# Substitutions in a nanobody against a bacterial ribonucleoside-diphosphate reductase

The target is a bacterial ribonucleoside-diphosphate reductase, possibly just one domain of it.

Target sequence: MDIYRENILDHYKHPRNFGHLEKPDVVMEEGNVTCGDKIIMEINVKNNKIENVAFNGEGCAISQASASMLTEMVKGMNINKIMKLSVIDITTILGTSLTPSRIKCATLPLEVLQKAGIKYIK

Starting nanobody sequence: QVQLVESGGGLVQAGGSLRLSCAASGFEDDDLTMGWYRQAPGKQRELVAAILSNGLAYYGDSVKGRFTISRGNAKNTVYLQMNSLSVEDTAVYYCARDDPEGFGGLVGEGMDYWGQGTQVTVSS

Co-folded model of the target and the binder:
Amino acid sequence: MDIYRENILDHYKHPRNFGHLEKPDVVMEEGNVTCGDKIIMEINVKNNKIENVAFNGEGCAISQASASMLTEMVKGMNINKIMKLSVIDITTILGTSLTPSRIKCATLPLEVLQKAGIKYIK
Amino acid sequence: QVQLVESGGGLVQAGGSLRLSCAASGFEDDDLTMGWYRQAPGKQRELVAAILSNGLAYYGDSVKGRFTISRGNAKNTVYLQMNSLSVEDTAVYYCARDDPEGFGGLVGEGMDYWGQGTQVTVSS
């Protein structure tokens, strides 16, 4: 088993930042009606940086692991920089190539986070 | 004046190891994302490794399990330990650093500030 499959399984079974924030500045939700995935992101921002972030929802292992890894990555990141993240950043944090169908699952958390950032920035 | 200075490149036999160092100076923040990219002749520059301000590290597919990025005690310094080198690792290695207000990417695309590069040559 390669180290990237083990890391994805670890994040799926032991998601980081799963849950809710006590007083979120923004809550954003997005779903994929085709496969039933649903990701909710909650963020707090201080000094233009992500102070805290949480996700919840349900979906496949790839979408859940992606949300877990992405929320770890963006803690402390400038909120404007989140808008510049791309599918390449997602495949890099997952550490493996994805089929086109899995790319949709992998990028859903990023879409939700970016929409949350837009709502905060205005 | 902002600078990124790479060191540690050179010639090495296949199967060998090298350690690259990069020191950043002239920046106001010293714990932003830094990383290593490489470019072989005729190829596009590619991510080798990046380390975020929070300590998380990411690696390109071709170097996973062989290379390790780390940040020094002075957060403006990063290291790349390269083990089990092969001819395919021959390239110019660039140190790079993020700017939170810049236009560069993060771990997967490229960063805002770049060093001059250090040559790594792996002979068989």

The site is largely helical, with nonpolar target residues such as Met73 and Ile93 among charged ones such as Glu72, Lys81 and Asp89. The nanobody meets it mainly through two loops. In CDR2, Leu52, Leu56 and Tyr58 rest against target Met73, Glu72 and Ile93, respectively, while CDR3 reaches target Lys81 and Asp89.

Numbering runs sequentially along each chain rather than by an antibody scheme. Every binding outcome is computed from a predicted structure, and neither is measured.

## P100S and F103G

When P100S and F103G are introduced, the predicted complex is tighter than the starting one. In CDR3, Pro100 lies against target Asn78, whereas Ser100 hydrogen-bonds to it through the binder's backbone. Gly103 removes a ring that only grazes target Lys84. Nearby, binder Leu106 gains a backbone hydrogen bond to target Asp89, although the loop gives up some contacts with target Met77 and Lys81. Neither substitution can be credited alone, and both are carried forward.

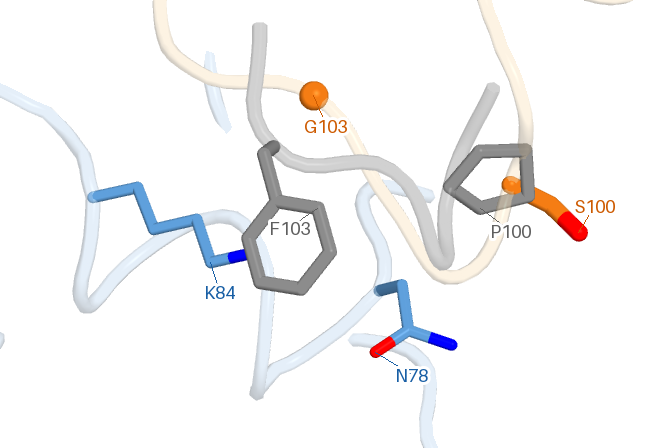
P100S and F103G beside target Asn78 and Lys84, with old side chains gray, new ones orange and target residues blue. Only one of the repeated predictions is pictured each time, with dashes for its possible hydrogen bonds; a bond that most other predictions lack is treated as absent in the text.

## L106W

When you put L106W into the binder, predicted affinity falls below that of the best design so far. Leu106 in CDR3 touches target Met73 and makes the backbone bond to Asp89. Tryptophan instead leans on target Lys84, and the nanobody shifts, suggesting that the ring is too large for leucine's place. Leu106 stays.

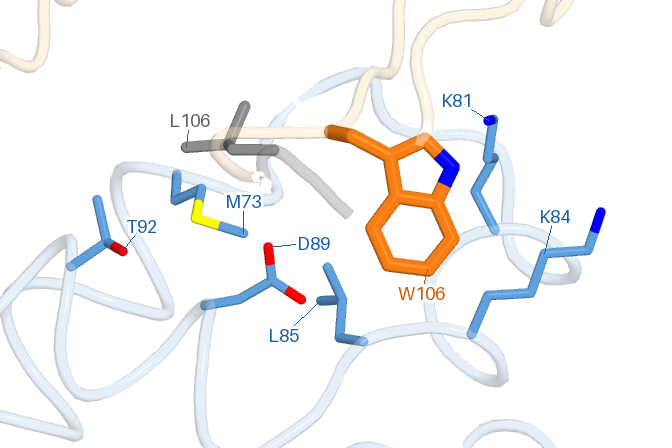
L106W with target Met73, Lys84, Asp89 and their neighbors.

## Y58V and G103R

Introducing Y58V and G103R is expected to lower binding. Tyr58 in CDR2 covers target Met73 and Ile93, while Gly103 in CDR3 brushes target Lys81 and Lys84. The mutant cannot be placed reliably on the target. Valine may be too short, or the lysines may repel arginine, but the pair does not separate these possibilities. Both are dropped.

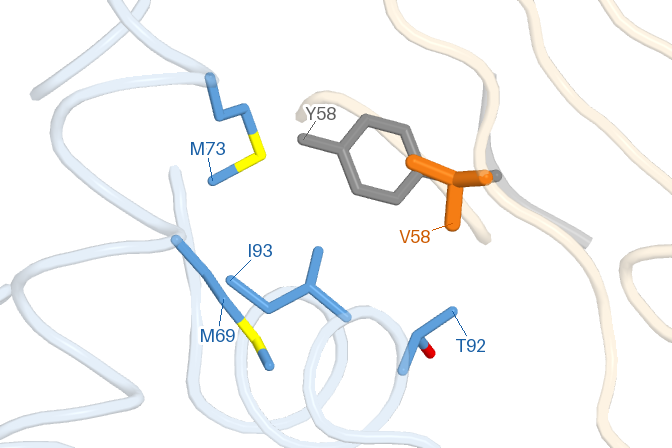
Y58V with target Met69, Met73, Thr92 and Ile93.

## N54F

Following N54F, the modelled complex is far less stable. Asn54 in CDR2 hydrogen-bonds to the backbone of target Glu72, Met73 and Lys75. A phenyl ring cannot make such bonds, which may explain why no dependable binding arrangement emerges. Asn54 is retained.

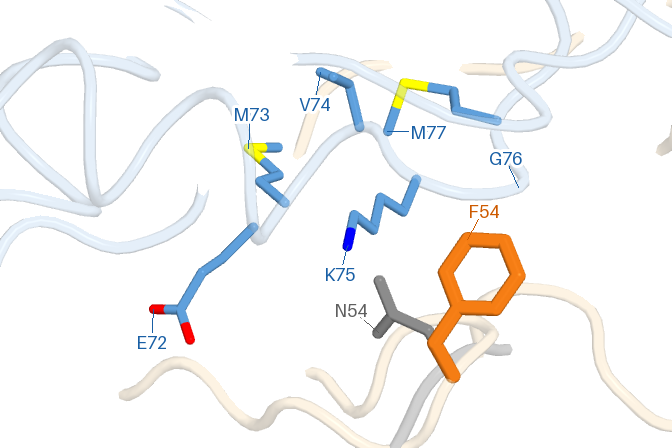
N54F laid onto the earlier design's pose, beside target Glu72 through Met77.

## N54Q

When N54Q is introduced, the predicted complex is weaker, and its geometry is again uncertain. Glutamine keeps the amide but adds a carbon to the side chain. Bonding to the target backbone therefore seems to depend on length as well as polarity, and asparagine stays.

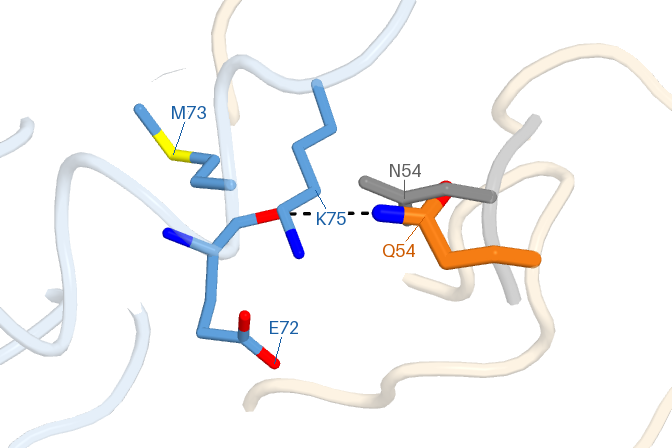
N54Q with target Glu72, Met73 and Lys75.

## Y58R

When you put Y58R into the binder, computed affinity falls sharply. The aromatic ring against target Met73 and Ile93 becomes a flexible, charged side chain, and the mutant has no trustworthy placement. This nonpolar patch probably accommodates a charge poorly, so Tyr58 remains.

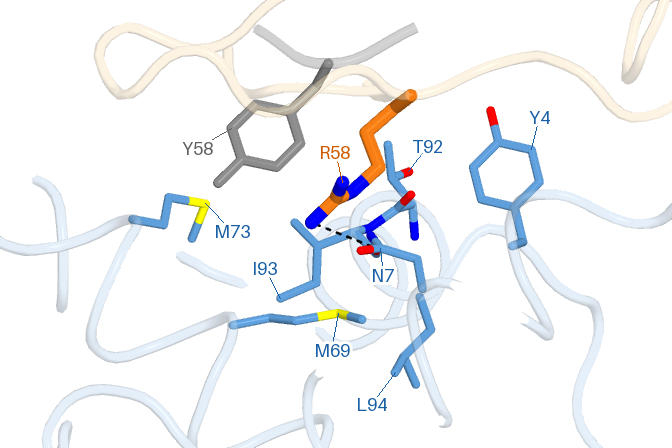
Y58R amid target residues including Tyr4, Met73 and Ile93.

## G105Y

Introducing G105Y is predicted to lower binding. Gly105 in CDR3 only skims target Leu85 and Asp89, and the model is too uncertain to assign contacts to tyrosine. The loop may need glycine's small size or backbone freedom here. Gly105 is kept.

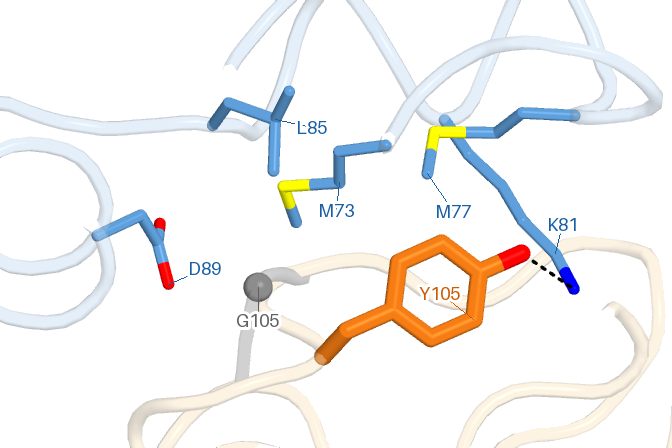
G105Y with target Met73, Met77, Lys81, Leu85 and Asp89.

## V107Q

Following V107Q, the predicted complex is far more stable. Val107 in CDR3 rests against target Ile88. Glutamine preserves that contact and adds hydrogen bonds to target Asp89 and Thr92, while binder Leu106 also settles against Thr92. These gains apparently outweigh some lost contacts at binder Asn54 and Asp98. This mutant becomes the best design so far.

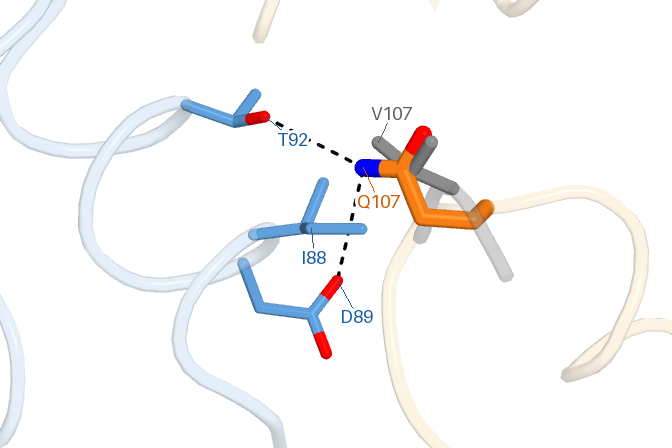
V107Q with target Ile88, Asp89 and Thr92.

## L32A

When L32A is introduced, the modelled complex is tighter. Leu32 in CDR1 has no consistent contact with the target, and alanine only just reaches target Lys81. The contacts do not explain the gain, but L32A is carried forward.

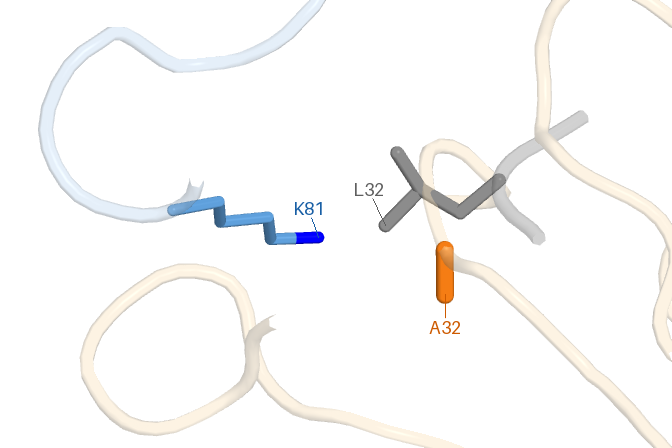
L32A with target Lys81.

## Q107I

When you put Q107I into the binder, predicted affinity drops steeply. Isoleucine lies against target Met73 and Thr92 and bonds to Asp89 through its backbone, but cannot reproduce glutamine's side-chain hydrogen bonds. New contacts elsewhere do not compensate. With both valine and isoleucine well behind glutamine, the polar tip is the likely advantage, and Gln107 stays.

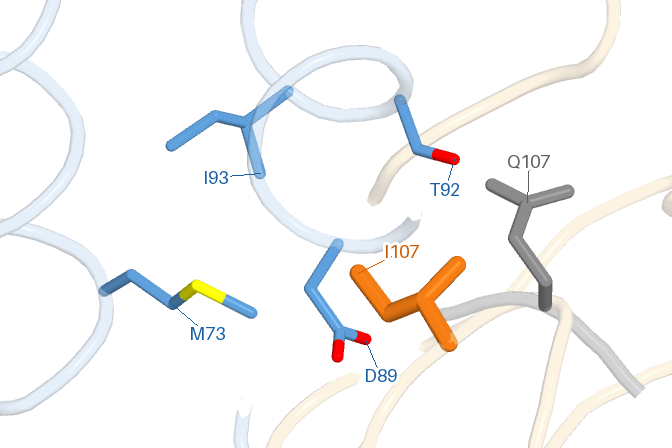
Q107I with target Met73, Asp89, Thr92 and Ile93, the old binder laid onto the new pose.

## D31Y

Introducing D31Y is expected to lower binding greatly. In the best design so far, Asp31 in CDR1 forms a salt bridge with Lys49 on a target strand. Uncharged tyrosine loses this pairing and finds no lasting replacement, which probably accounts for the drop. The substitution is discarded.

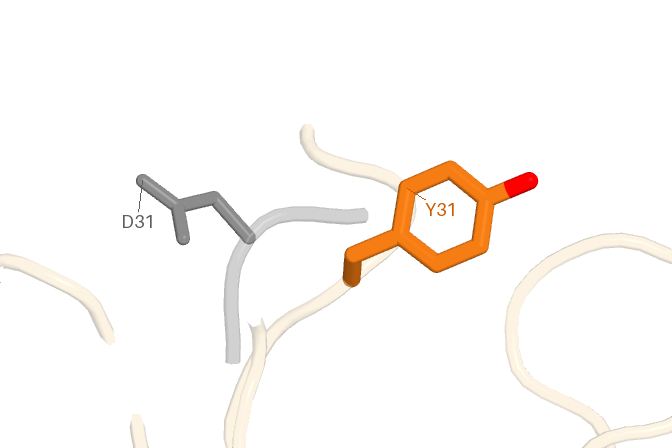
D31Y with the old binder laid onto the new pose and no target residue close enough to draw.

## D31K

Following D31K, the computed complex is far less stable. Lysine likewise loses the salt bridge and holds no steady contact, and target Lys49 may repel it. Since neutral tyrosine also fares poorly, the missing negative charge is the simpler explanation. Asp31 remains.

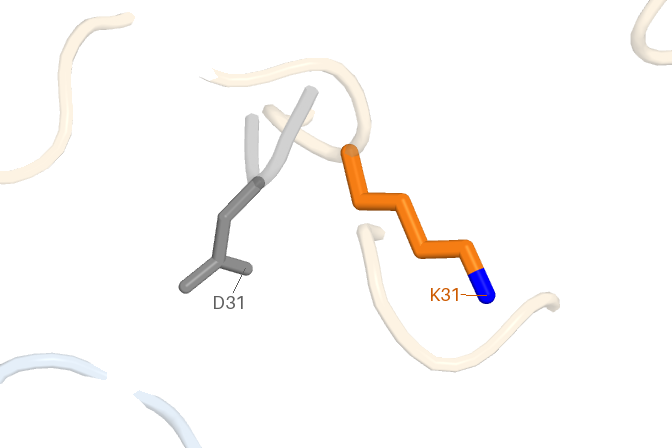
D31K with the old binder laid onto the new pose and no target residue within drawing range.

## L56T

When L56T is introduced, the predicted complex is much weaker. Leu56 in CDR2 lies against target Glu72, whose carbon chain offers a packing surface despite its charged end. The shorter threonine makes no persistent contact, and binder Tyr58 also loses touch with target Met73. Leucine may help seat the loop, and it is retained.

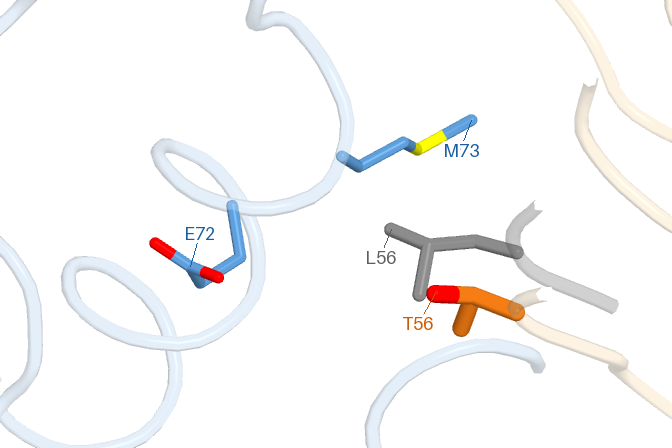
L56T with target Glu72 and Met73.

## D31S and G103Y

When you put D31S and G103Y into the binder, modelled affinity falls sharply. Ser31 forfeits the salt bridge to target Lys49. Tyr103 grazes target Met77 and Lys81, much as glycine grazes Lys81 and Lys84. The other mutants at position 31 suggest that the lost bridge could suffice, but the effect of Tyr103 is unresolved. Neither substitution is kept.

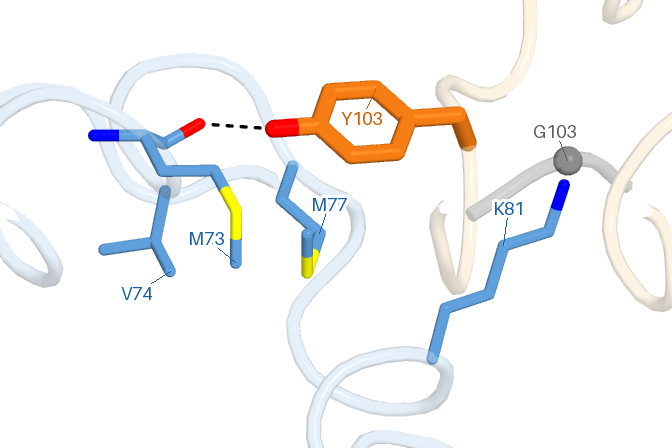
G103Y with target Met73, Val74, Met77 and Lys81, the old binder laid onto the new pose.

## G102W

Introducing G102W is predicted to raise binding. In the best design so far, Gly102 in CDR3 has no stable target contact. Tryptophan lies against target Asn80 and makes a backbone hydrogen bond to Lys84, while binder Gln107 gains a backbone bond to target Asp89. The broad ring may both add contact surface and steady the loop. G102W is kept.

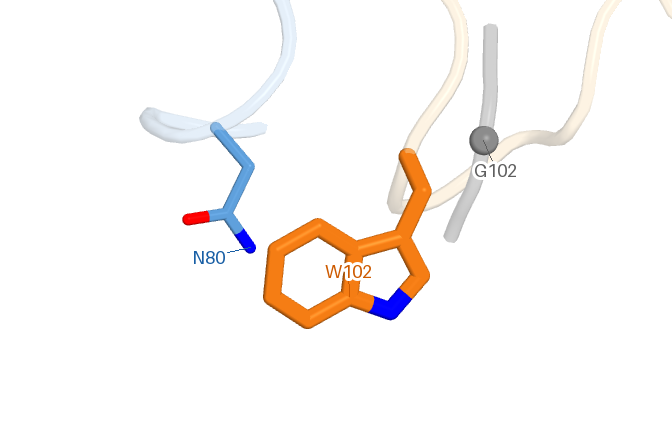
G102W with target Asn80.

## What this target wants from a binder

The best design overall carries L32A, P100S, G102W, F103G and V107Q. It is predicted to bind far better than the starting nanobody, and its interface is modelled with confidence.

Final nanobody sequence: QVQLVESGGGLVQAGGSLRLSCAASGFEDDDATMGWYRQAPGKQRELVAAILSNGLAYYGDSVKGRFTISRGNAKNTVYLQMNSLSVEDTAVYYCARDDSEWGGGLQGEGMDYWGQGTQVTVSS

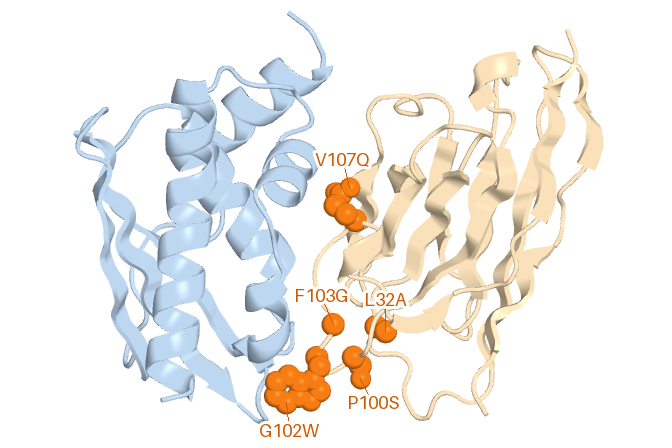
The whole final complex, with the target pale blue, the binder pale orange and side chains that differ from the start as orange spheres.

The predictions favor nonpolar cover for target Met73, supplied by binder Leu52, Tyr58 and Leu106, with Leu56 alongside on target Glu72. Around it they favor closely matched polar groups: a short amide at binder position 54 for the target backbone, a longer one at 107 for target Asp89 and Thr92, and an acid at 31 for target Lys49. Binder Asp98 pairs with target Lys81, and framework Lys64 bonds to the backbone of target Gly95, although these two, like Leu52, are never varied.

The models welcome a large aromatic side chain at binder position 102, but prefer alanine at 32 and glycine at 105. Ser100 and Gly103 are supported only as a pair. The predictions argue against aromatic bulk at 54, 105 or 106, a positive charge at 58, a short polar residue at 56, a purely nonpolar one at 107, and removing the negative charge at 31.